# Nanobody mutations against the YlxR domain-containing protein

The target is a YlxR domain-containing protein from Chloroflexota; the sequence may be one domain of it.

Target: MPKKGQIIRVKRQPQRTCVGCKQVEGKRTLIRVVRRPDGIVEVDPTGRKAGRGAYVHQSLDCIEQAIASNALSRSLKANIGEEVISELRNLASSEDSEET

Starting nanobody, numbered sequentially along the chain: QVQLQESGGGLVQAGGSLRLSCAASGGTSSIALMGWFRQAPGKEREFVAASSWRIGKPYYADSVRGRFTISRDNAKNTVYLEMNSLKPEDTAVYYCAASKWFGPFIDNPDAYDFWGQGTQVTVSS

Backbone model:
């Protein structure tokens, strides 16, 4: 029995790769870090700031891996300032800490 | 489930101030982001302000930057919106919202999982 009716492809589901764990996810679950055209690197909470973006899960494991492997800096082609690194670590959910 | 309860709305003259509160309860350790949206009659719900739950870093819509201040009280699981220099165009129902995720799209209502019932703010000219 043939299924005919693949009429619509959903092209509005934006997906990005987490630079920490390399998994592809919907953008809603990822933090965007942007290098603005003026060279400033910052967290982009709206997803619409102009510039080169990189994405990382809201999890301490992914954030620490992205920092340790230098994946954020390489993806943005820019140094990541200590203030941005600290912000990322603090944005990780308190639920990310496992029991004990 | 996370539950949100707004308070503090009312009638105020242009140039005046109001402070809205949003108390969160139930499962609040899962919240990453708290936000305020507003909806004026005949308009779509629009972003006002948001605060990251753990850091308290504020984010504002351009239309309210410099006039509104979002803050939080960690001990009370409460987010506040101090609204100063109010204008008649600030008249709206104000909604508190919360999300398990921080960004992107903090200015999009679809990013928020939990909503309060809204509180009316009316600014008379």
């Amino acid at each position: 029995m043939p299924k005919k009716g693949q009429i619509i492809r959903v092209k509005r589901q934006p997906q990005r790769t987490c630079v920490g764990c390399k998994q592809v996810e919907g953008k809603r679950t990822l933090i965007r870090v942007v290098r603005r055209p003026d060279g400033i690197v910052e967290v982009d909470p709206t997803g619409r700031k102009a510039g080169r973006g990189a994405y990382v899960h809201q999890s301490l494991d992914c954030i620490e891996q992205a920092i340790a492997s230098n994946a954020l800096s390489r993806s943005l082609k820019a140094n990541i300032g200590e203030e941005v690194i600290s912000e990322l670590r603090n944005l990780a959910s308190s639920e990310d800490s496992e029991e004990t | 489930q996370v539950q949100l309860q707004e308070s503090g709305g009312g009638l105020v003259q242009a140039g005046g101030s109001l402070r809205l509160s949003c108390a969160a309860s139930g499962g609040t350790s899962s919240i990453a982001l708290m936000g305020w949206f507003r909806q004026a009659p005949g308009k779509e719900r629009e972003f006002v302000a948001a605060s990251s739950w753990r850091i308290g870093k504020p984010y504002y819509a351009d239309s309210v930057r410099g006039r509104f201040t979002i803050s939080r009280d960690n001990a009370k699981n409460t987010v506040y919106l101090e609204m100063n220099s109010l204008k008649p165009e600030d008249t709206a129902v104000y909604y508190c919202a919360a999300s398990k995720w921080f960004g992107p799209f903090i200015d999009n209502p679809d990013a928020y999982d939990f909503w309060g019932q809204g509180t009316q703010v009316t600014v008379s000219s």

Every structure and every binding outcome on this page is computed rather than measured, and any of them may be wrong.

## A32T

The first mutant changes A to T at position 32, in CDR1 of the binder. In the starting design, which is the first running best, A32 only just reaches the target's Q58. Once A32T is made, the binder is predicted to grip the target more tightly than the running best does, so the mutation is carried forward. In the model, T32 hydrogen-bonds to Q58 and packs against it. The likely reason is polarity: threonine brings a hydroxyl group to a polar glutamine, where alanine has only a methyl.

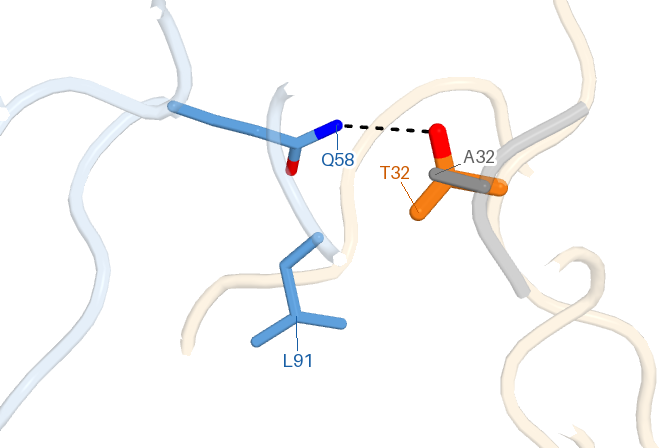
A32T in close-up, with the old side chain in gray, the new one in orange, and the target's Q58 and L91 in blue. Here and below, any dashes link polar atoms that lie close in one sampled model; the discussion ignores those that don't recur across predictions.

## R54K with P58T

This mutant carries two CDR2 mutations, R to K at position 54 and P to T at position 58. R54 packs against the target's S93 and S94, while P58 has no steady contact with the target. The R54K and P58T variant binds the target better, probably, by the prediction, and both mutations are carried forward. K54 now packs on N90 and L91, and its side chain hydrogen-bonds to the backbone of S93. T58 still has no steady contact. Elsewhere, I55 lets go of N90 and D107 lets go of T46. The new lysine contacts may explain the gain, but the two mutations arrive together and neither can be credited alone.

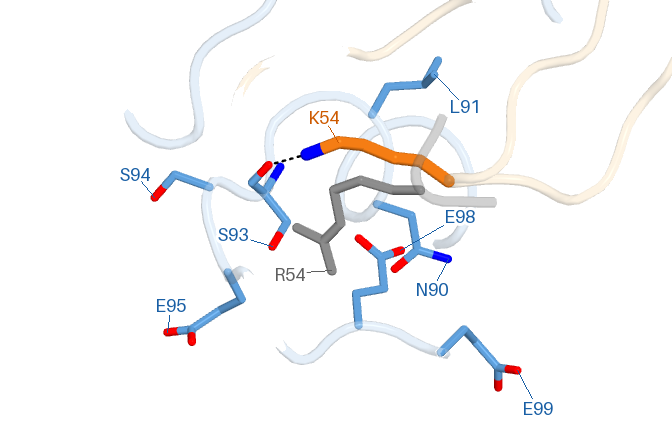
R54K in close-up, with the target's N90, L91, S93 and S94 among the residues drawn.

## I106L, with F102 in place

Here I becomes L at position 106, in CDR3. I106 packs on the target's P45 and also pairs with it backbone to backbone. In the I106L variant, the interaction with the target is preserved, according to the prediction, and the running best stays as it is. L106 keeps both the packing and the backbone pairing. Isoleucine and leucine are similar in size and equally greasy, which probably explains why so little changes.

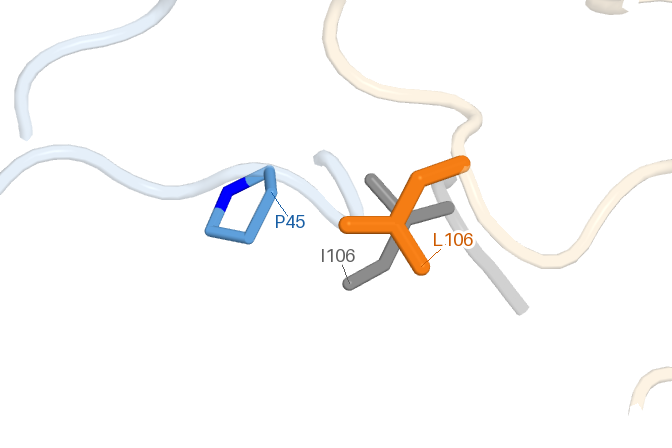
I106L in close-up, beside the target's P45.

## T32A

This mutant puts A back in place of T at position 32. In the running best, T32 hydrogen-bonds to the target's Q58. Once T32A is made, the binder is predicted to grip the target more loosely than the running best does, and the mutation is dropped. A32 again only just reaches Q58. Position 32 is the only one changed, so this agrees with A32T seen from the other side: the polar contact with Q58 seems to be worth having.

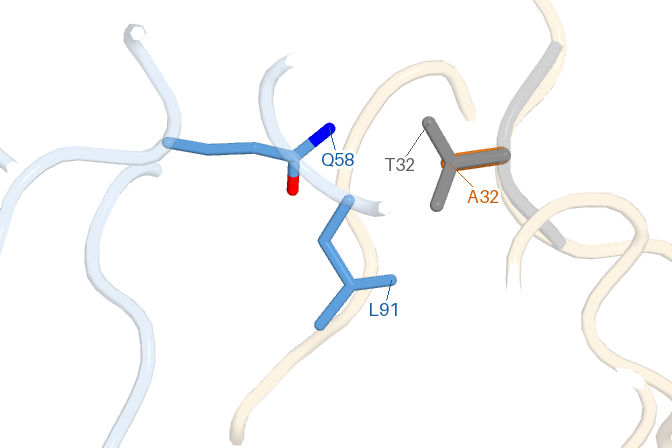
T32A in close-up, with the target's Q58 and L91.

## Y59G with P104K

Two mutations come together: Y to G at position 59, in CDR2, and P to K at position 104, in CDR3. Y59 packs on the target's P45, and P104 packs on its K27. The Y59G and P104K variant binds the target much worse, probably, by the prediction, and neither mutation is kept. The model doesn't settle on a trustworthy arrangement for this mutant, so its new contacts can't be read. Glycine gives up the aromatic ring that covers P45, and lysine brings a positive charge towards the positive K27. Either could do harm, and this mutant can't tell them apart.

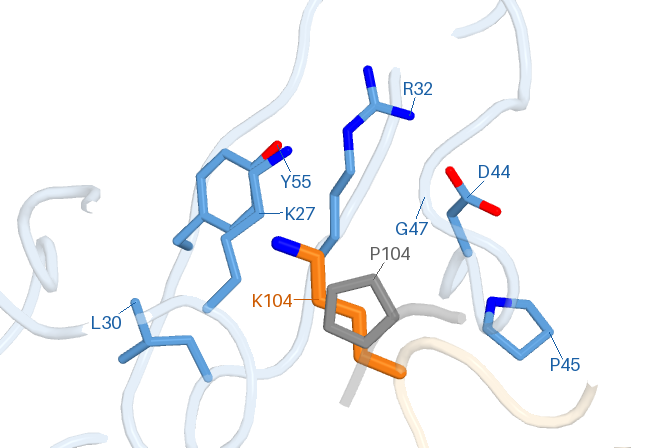
P104K laid onto the earlier design's pose, with the target's K27, D44, P45 and Y55 among the residues drawn.

## W101Q with P104D

Both mutations are in CDR3: W to Q at position 101 and P to D at position 104. W101 packs on the target's R28, T29 and Q58, and P104 packs on K27. In the W101Q and P104D variant, the interaction with the target is predicted to be badly weakened, and the running best stands. Again there is no reliable pose from which to read contacts. Glutamine lacks the broad aromatic surface of tryptophan, which may account for part of the loss. Aspartate has the opposite charge to K27, yet any attraction there doesn't rescue the mutant. The two effects remain tangled.

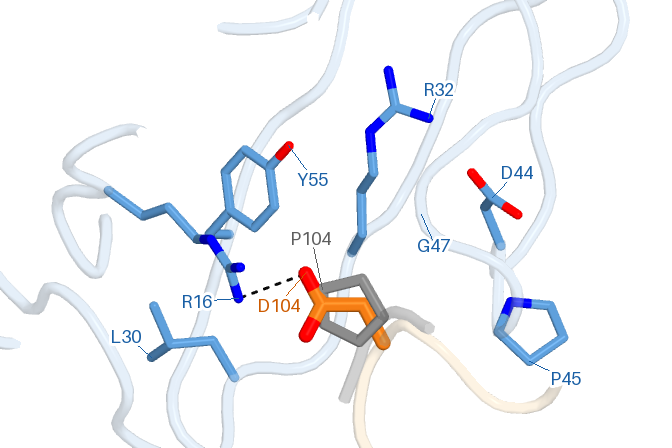
P104D in close-up, with the target's R32, D44, P45 and Y55 among the residues drawn.

## I55Y

At position 55, in CDR2, I becomes Y. I55 packs on the target's E87 and L91. Once I55Y is made, the binder is predicted to grip the target far more loosely than the running best does, and the mutation is dropped. Y55 still packs on E87 and L91 and even adds V43. However, K54 loses its packing on N90 and W101 loses R28. A plausible reading is that the larger tyrosine disturbs its neighbours, so one more contact of its own doesn't make up for the change.

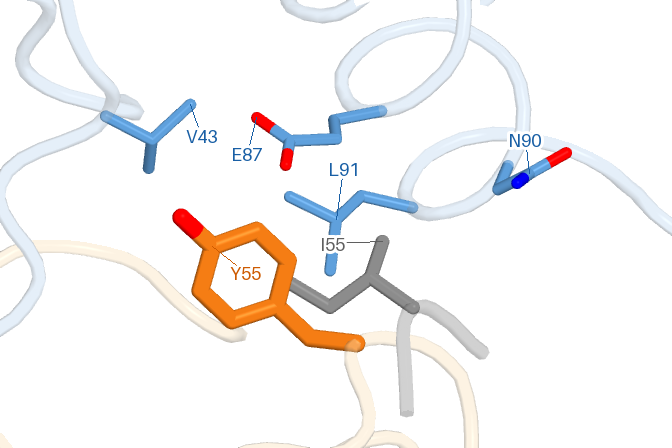
I55Y in close-up, with the target's V43, E87, N90 and L91.

## D107E with Y112P

This CDR3 pair changes D to E at position 107 and Y to P at position 112. D107 forms a salt bridge with the target's R48, while Y112 makes only slight contact with R28. The D107E and Y112P variant binds the target worse, probably, by the prediction, and neither mutation is carried forward. E107 has only marginal contact with T46, G47 and R48, and the salt bridge is gone. P112 has no steady contact. I106 gains T46 but loses both its backbone pairing and its packing with P45, and T32 loses its hydrogen bond to Q58. Glutamate keeps the charge but is longer, so length may matter at position 107, though Y112P could share the blame.

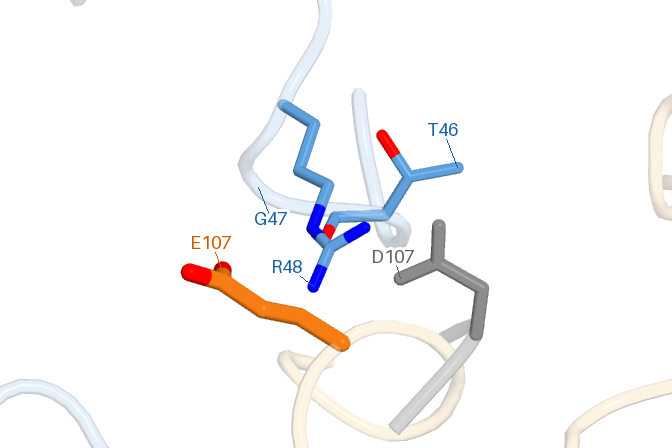
D107E in close-up, with the target's T46, G47 and R48.

## F105N

At position 105, in CDR3, F becomes N. F105 packs on the target's R28 and pairs backbone to backbone with P45 and T46. In the F105N variant, the interaction with the target is preserved, as far as the prediction can tell, and the running best is unchanged. N105 loses the packing on R28 but keeps both backbone pairings. This suggests that the backbone does more here than the side chain.

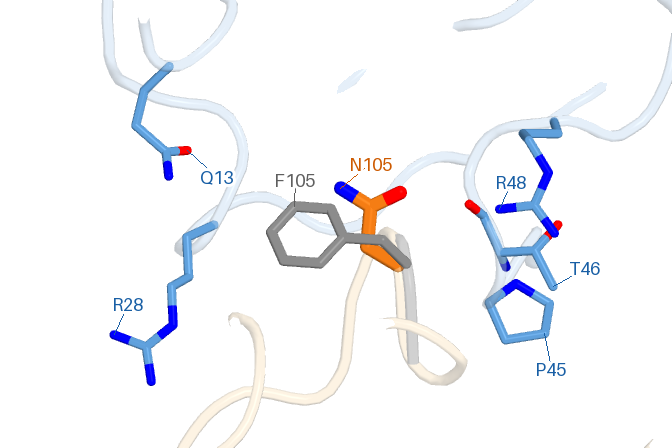
F105N in close-up, with the target's R28, P45 and T46 among the residues drawn.

## F102L

At position 102, also in CDR3, F becomes L. F102 packs on the target's V43, P45 and L91, and its backbone hydrogen-bonds to Q58. Once F102L is made, the binder is predicted to grip the target more tightly than the running best does, and L102 is carried forward. L102 still packs on P45 and L91 and keeps the backbone hydrogen bond, but it loses V43. I106 gains packing on T46. Leucine is smaller than phenylalanine yet still greasy, so it may simply suit this patch better; the contacts alone don't settle it.

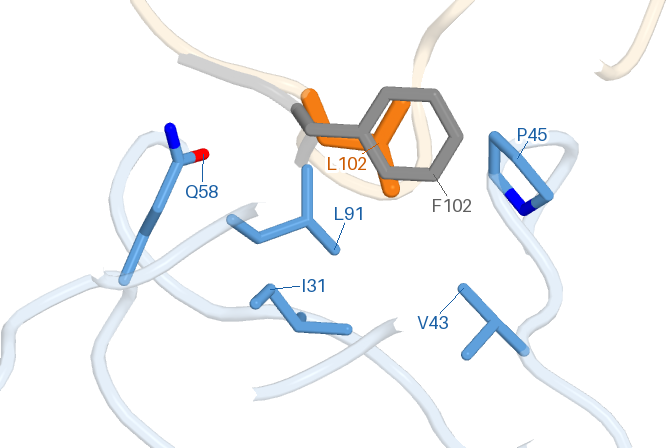
F102L in close-up, with the target's V43, P45, Q58 and L91 among the residues drawn.

## L102T

The same position changes again, from L to T. L102 packs on the target's P45 and L91, with its backbone hydrogen-bonded to Q58. The L102T variant binds the target worse, probably, by the prediction, and L102 stays. T102 keeps the same listed contacts, and Y59 even gains packing on T46. The likely difference is in the quality of the packing: threonine is smaller and more polar than leucine, which suits a greasy patch of proline and leucine less well.

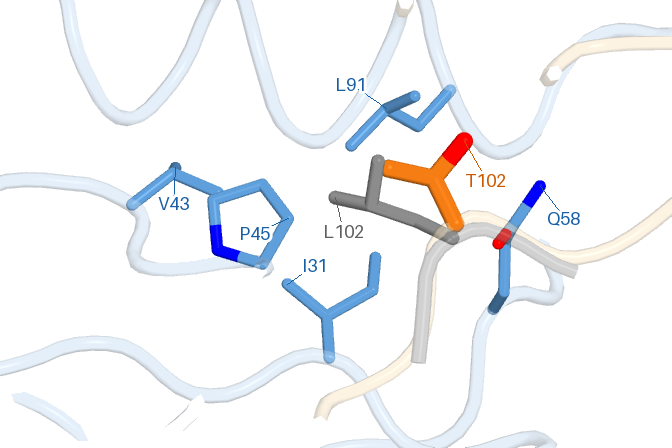
L102T in close-up, with the target's V43, P45, Q58 and L91 among the residues drawn.

## S30G with D113E

This mutant combines S to G at position 30, in CDR1, with D to E at position 113, in CDR3. S30 has no steady contact with the target, and D113 makes slight contact with R28. In the S30G and D113E variant, the interaction with the target is predicted to be weakened, and both mutations are dropped. G30 comes just within reach of S94, while E113 loses its touch with R28. F105 trades its packing on R28 for G47 and R48 and gains backbone pairing with T46, and I106 loses T46. With gains and losses mixed and two mutations made at once, the cause stays open.

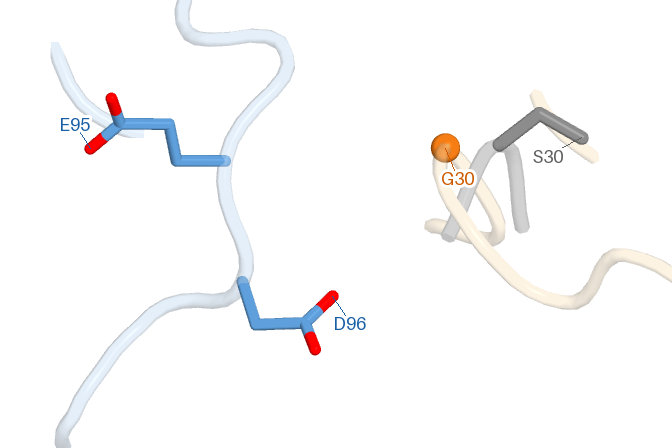
S30G in close-up, with the target's E95 and D96.

## I106L, with L102 in place

I to L at position 106 returns, now in a binder that has L102 instead of F102. I106 packs on the target's P45 and T46 and pairs with P45 through the backbone. Once I106L is made, the binder is predicted to grip the target more tightly than the running best does, and this time L106 is carried forward. L106 keeps its packing and backbone pairing with P45 but gives up T46. Nearby, F105 swaps K27 for Q13. These contacts don't clearly explain the gain. The same mutation changes little when F102 is present, so its value may depend on the neighbouring side chain.

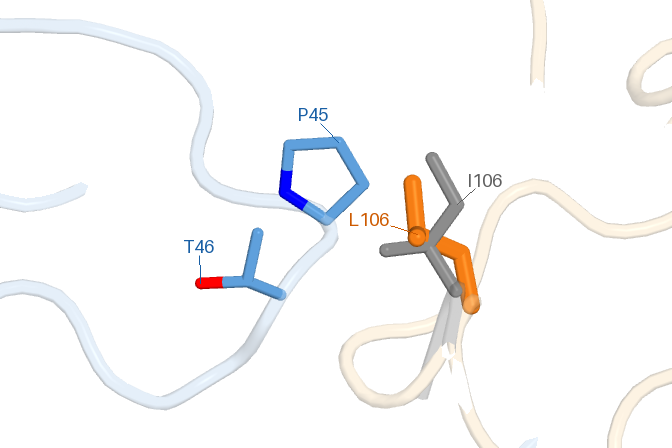
I106L in close-up, with the target's P45 and T46.

## S29Y

At position 29, in CDR1, S becomes Y. S29 makes only slight contact with the target's D96 and S97. The S29Y variant binds the target about equally well, probably, by the prediction, and the running best keeps S29. Y29 has an equally slight contact, now with S94. A large aromatic ring seems to find little to pack against here.

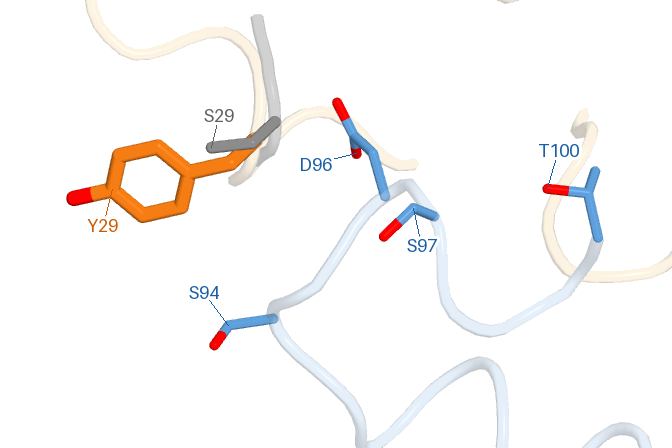
S29Y in close-up, with the target's S94, D96, S97 and T100.

## G103D

At position 103, in CDR3, G becomes D. G103 sits close to the target's K27, R28, L30, D44 and P45, touching each only lightly. In the G103D variant, the interaction with the target is predicted to be severely weakened, and G103 stays. No dependable pose comes out of the model, so the new contacts are unknown. Glycine has no side chain, and the likeliest problem is that aspartate adds bulk where the two surfaces are already close.

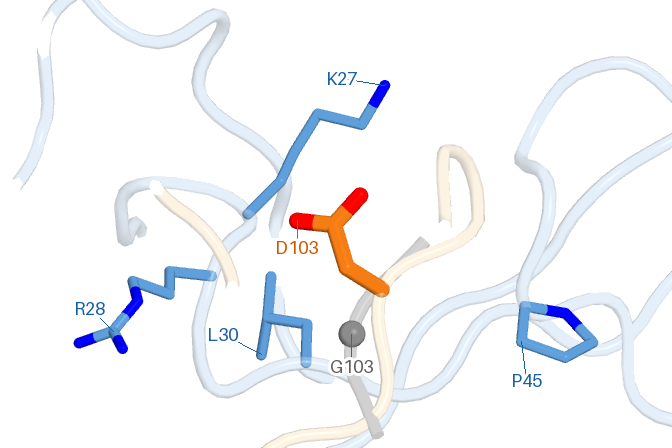
G103D laid onto the earlier design's pose, with the target's K27, R28, L30 and P45.

## Y59V with D110R

This mutant joins Y to V at position 59, in CDR2, with D to R at position 110, in CDR3. Y59 packs on the target's P45, and D110 lightly touches I7 and R28. Once Y59V and D110R are made, the binder is predicted to grip the target far more loosely than the running best does, and neither is kept. The pose is again too uncertain to read. Valine loses the aromatic ring, and arginine puts a positive charge near the positive R28; either or both may be responsible.

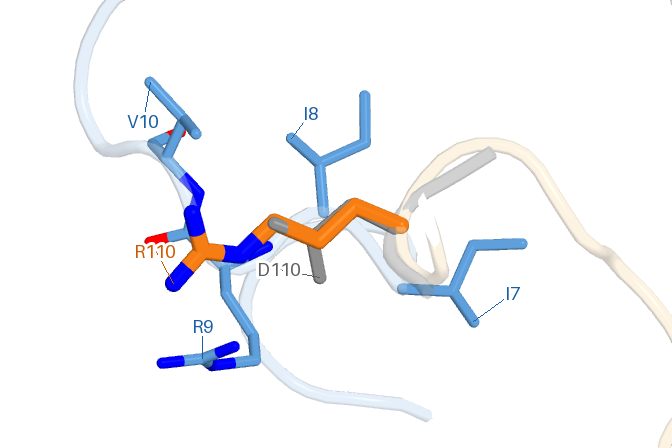
D110R laid onto the earlier design's pose, with the target's I7, I8, R9 and V10.

## S29D

Position 29 changes once more, from S to D. S29 lightly touches the target's D96 and S97. The S29D variant binds the target about as well as the running best, probably, by the prediction, and S29 remains. D29 makes slight contact with E95 and D96. Negative charge near negative charge offers no obvious benefit, but the contact is so light that it seems to matter little.

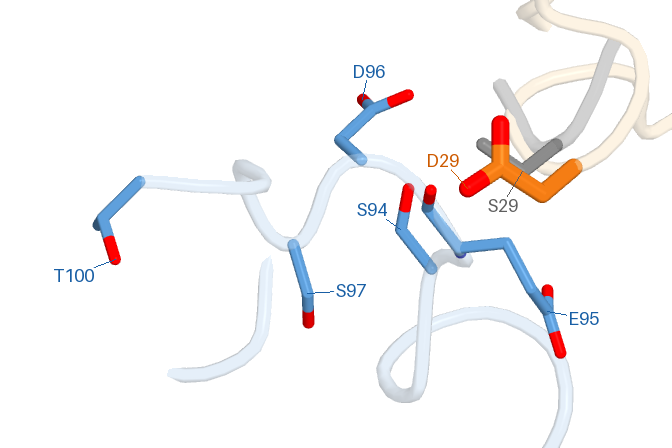
S29D in close-up, with the target's S94, E95, D96 and S97 among the residues drawn.

## The final design

The best design overall is the one that carries A32T, R54K, P58T, F102L and I106L. It is predicted to bind far better than the starting nanobody, and its modelled interface is held with moderate confidence.

Final nanobody: QVQLQESGGGLVQAGGSLRLSCAASGGTSSITLMGWFRQAPGKEREFVAASSWKIGKTYYADSVRGRFTISRDNAKNTVYLEMNSLKPEDTAVYYCAASKWLGPFLDNPDAYDFWGQGTQVTVSS

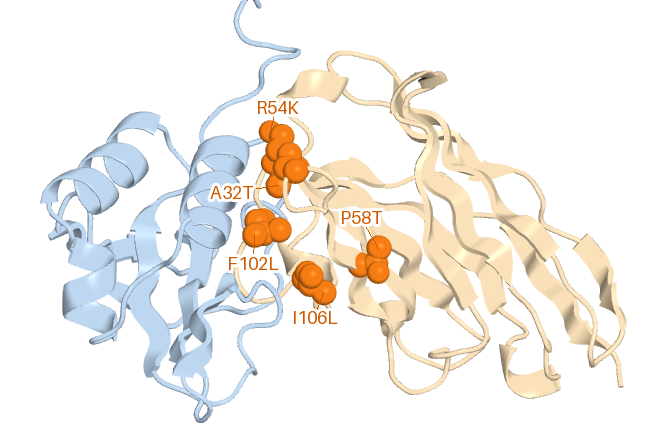
The whole final complex, with the target in pale blue, the binder in pale orange, and the side chains that differ from the start as orange spheres.

## What this target wants from a binder

The predictions favor a greasy centre facing the target's P45 and L91. At position 102, leucine does better than either phenylalanine or threonine, which points to a side chain that is greasy but not too large. Position 106 accepts isoleucine or leucine, with leucine favored once L102 is present. At position 55, isoleucine is favored over the bulkier tyrosine.

Around that centre, polar and charged partners matter. A small hydroxyl side chain at position 32 suits Q58, and this is the best-isolated lesson here, since the change was tried in both directions. Lysine at position 54 looks favorable near N90, L91 and S93, although it came together with P58T. The model also pairs K57 with E87, D107 with R48, and D113 with R28. Exchanging either aspartate for glutamate goes with weaker predicted binding, but each time alongside a second mutation, so keeping aspartate is the cautious choice. K57 was never varied.

Tyrosine at position 59, tryptophan at 101 and proline at 104 are also best kept. Every mutant that changes them is predicted to do far worse, though always in pairs, so their separate shares are unknown. Glycine at 103 has clearer support, because aspartate there is harmful by itself in the predictions.

Some positions are more forgiving. At 105 the backbone pairing appears to count for more than the side chain, and at 29 neither a large ring nor a negative charge changes much. What the predictions advise against is bulk at 55 or 103, polarity at 102, and, more tentatively, added positive charge near K27 and R28.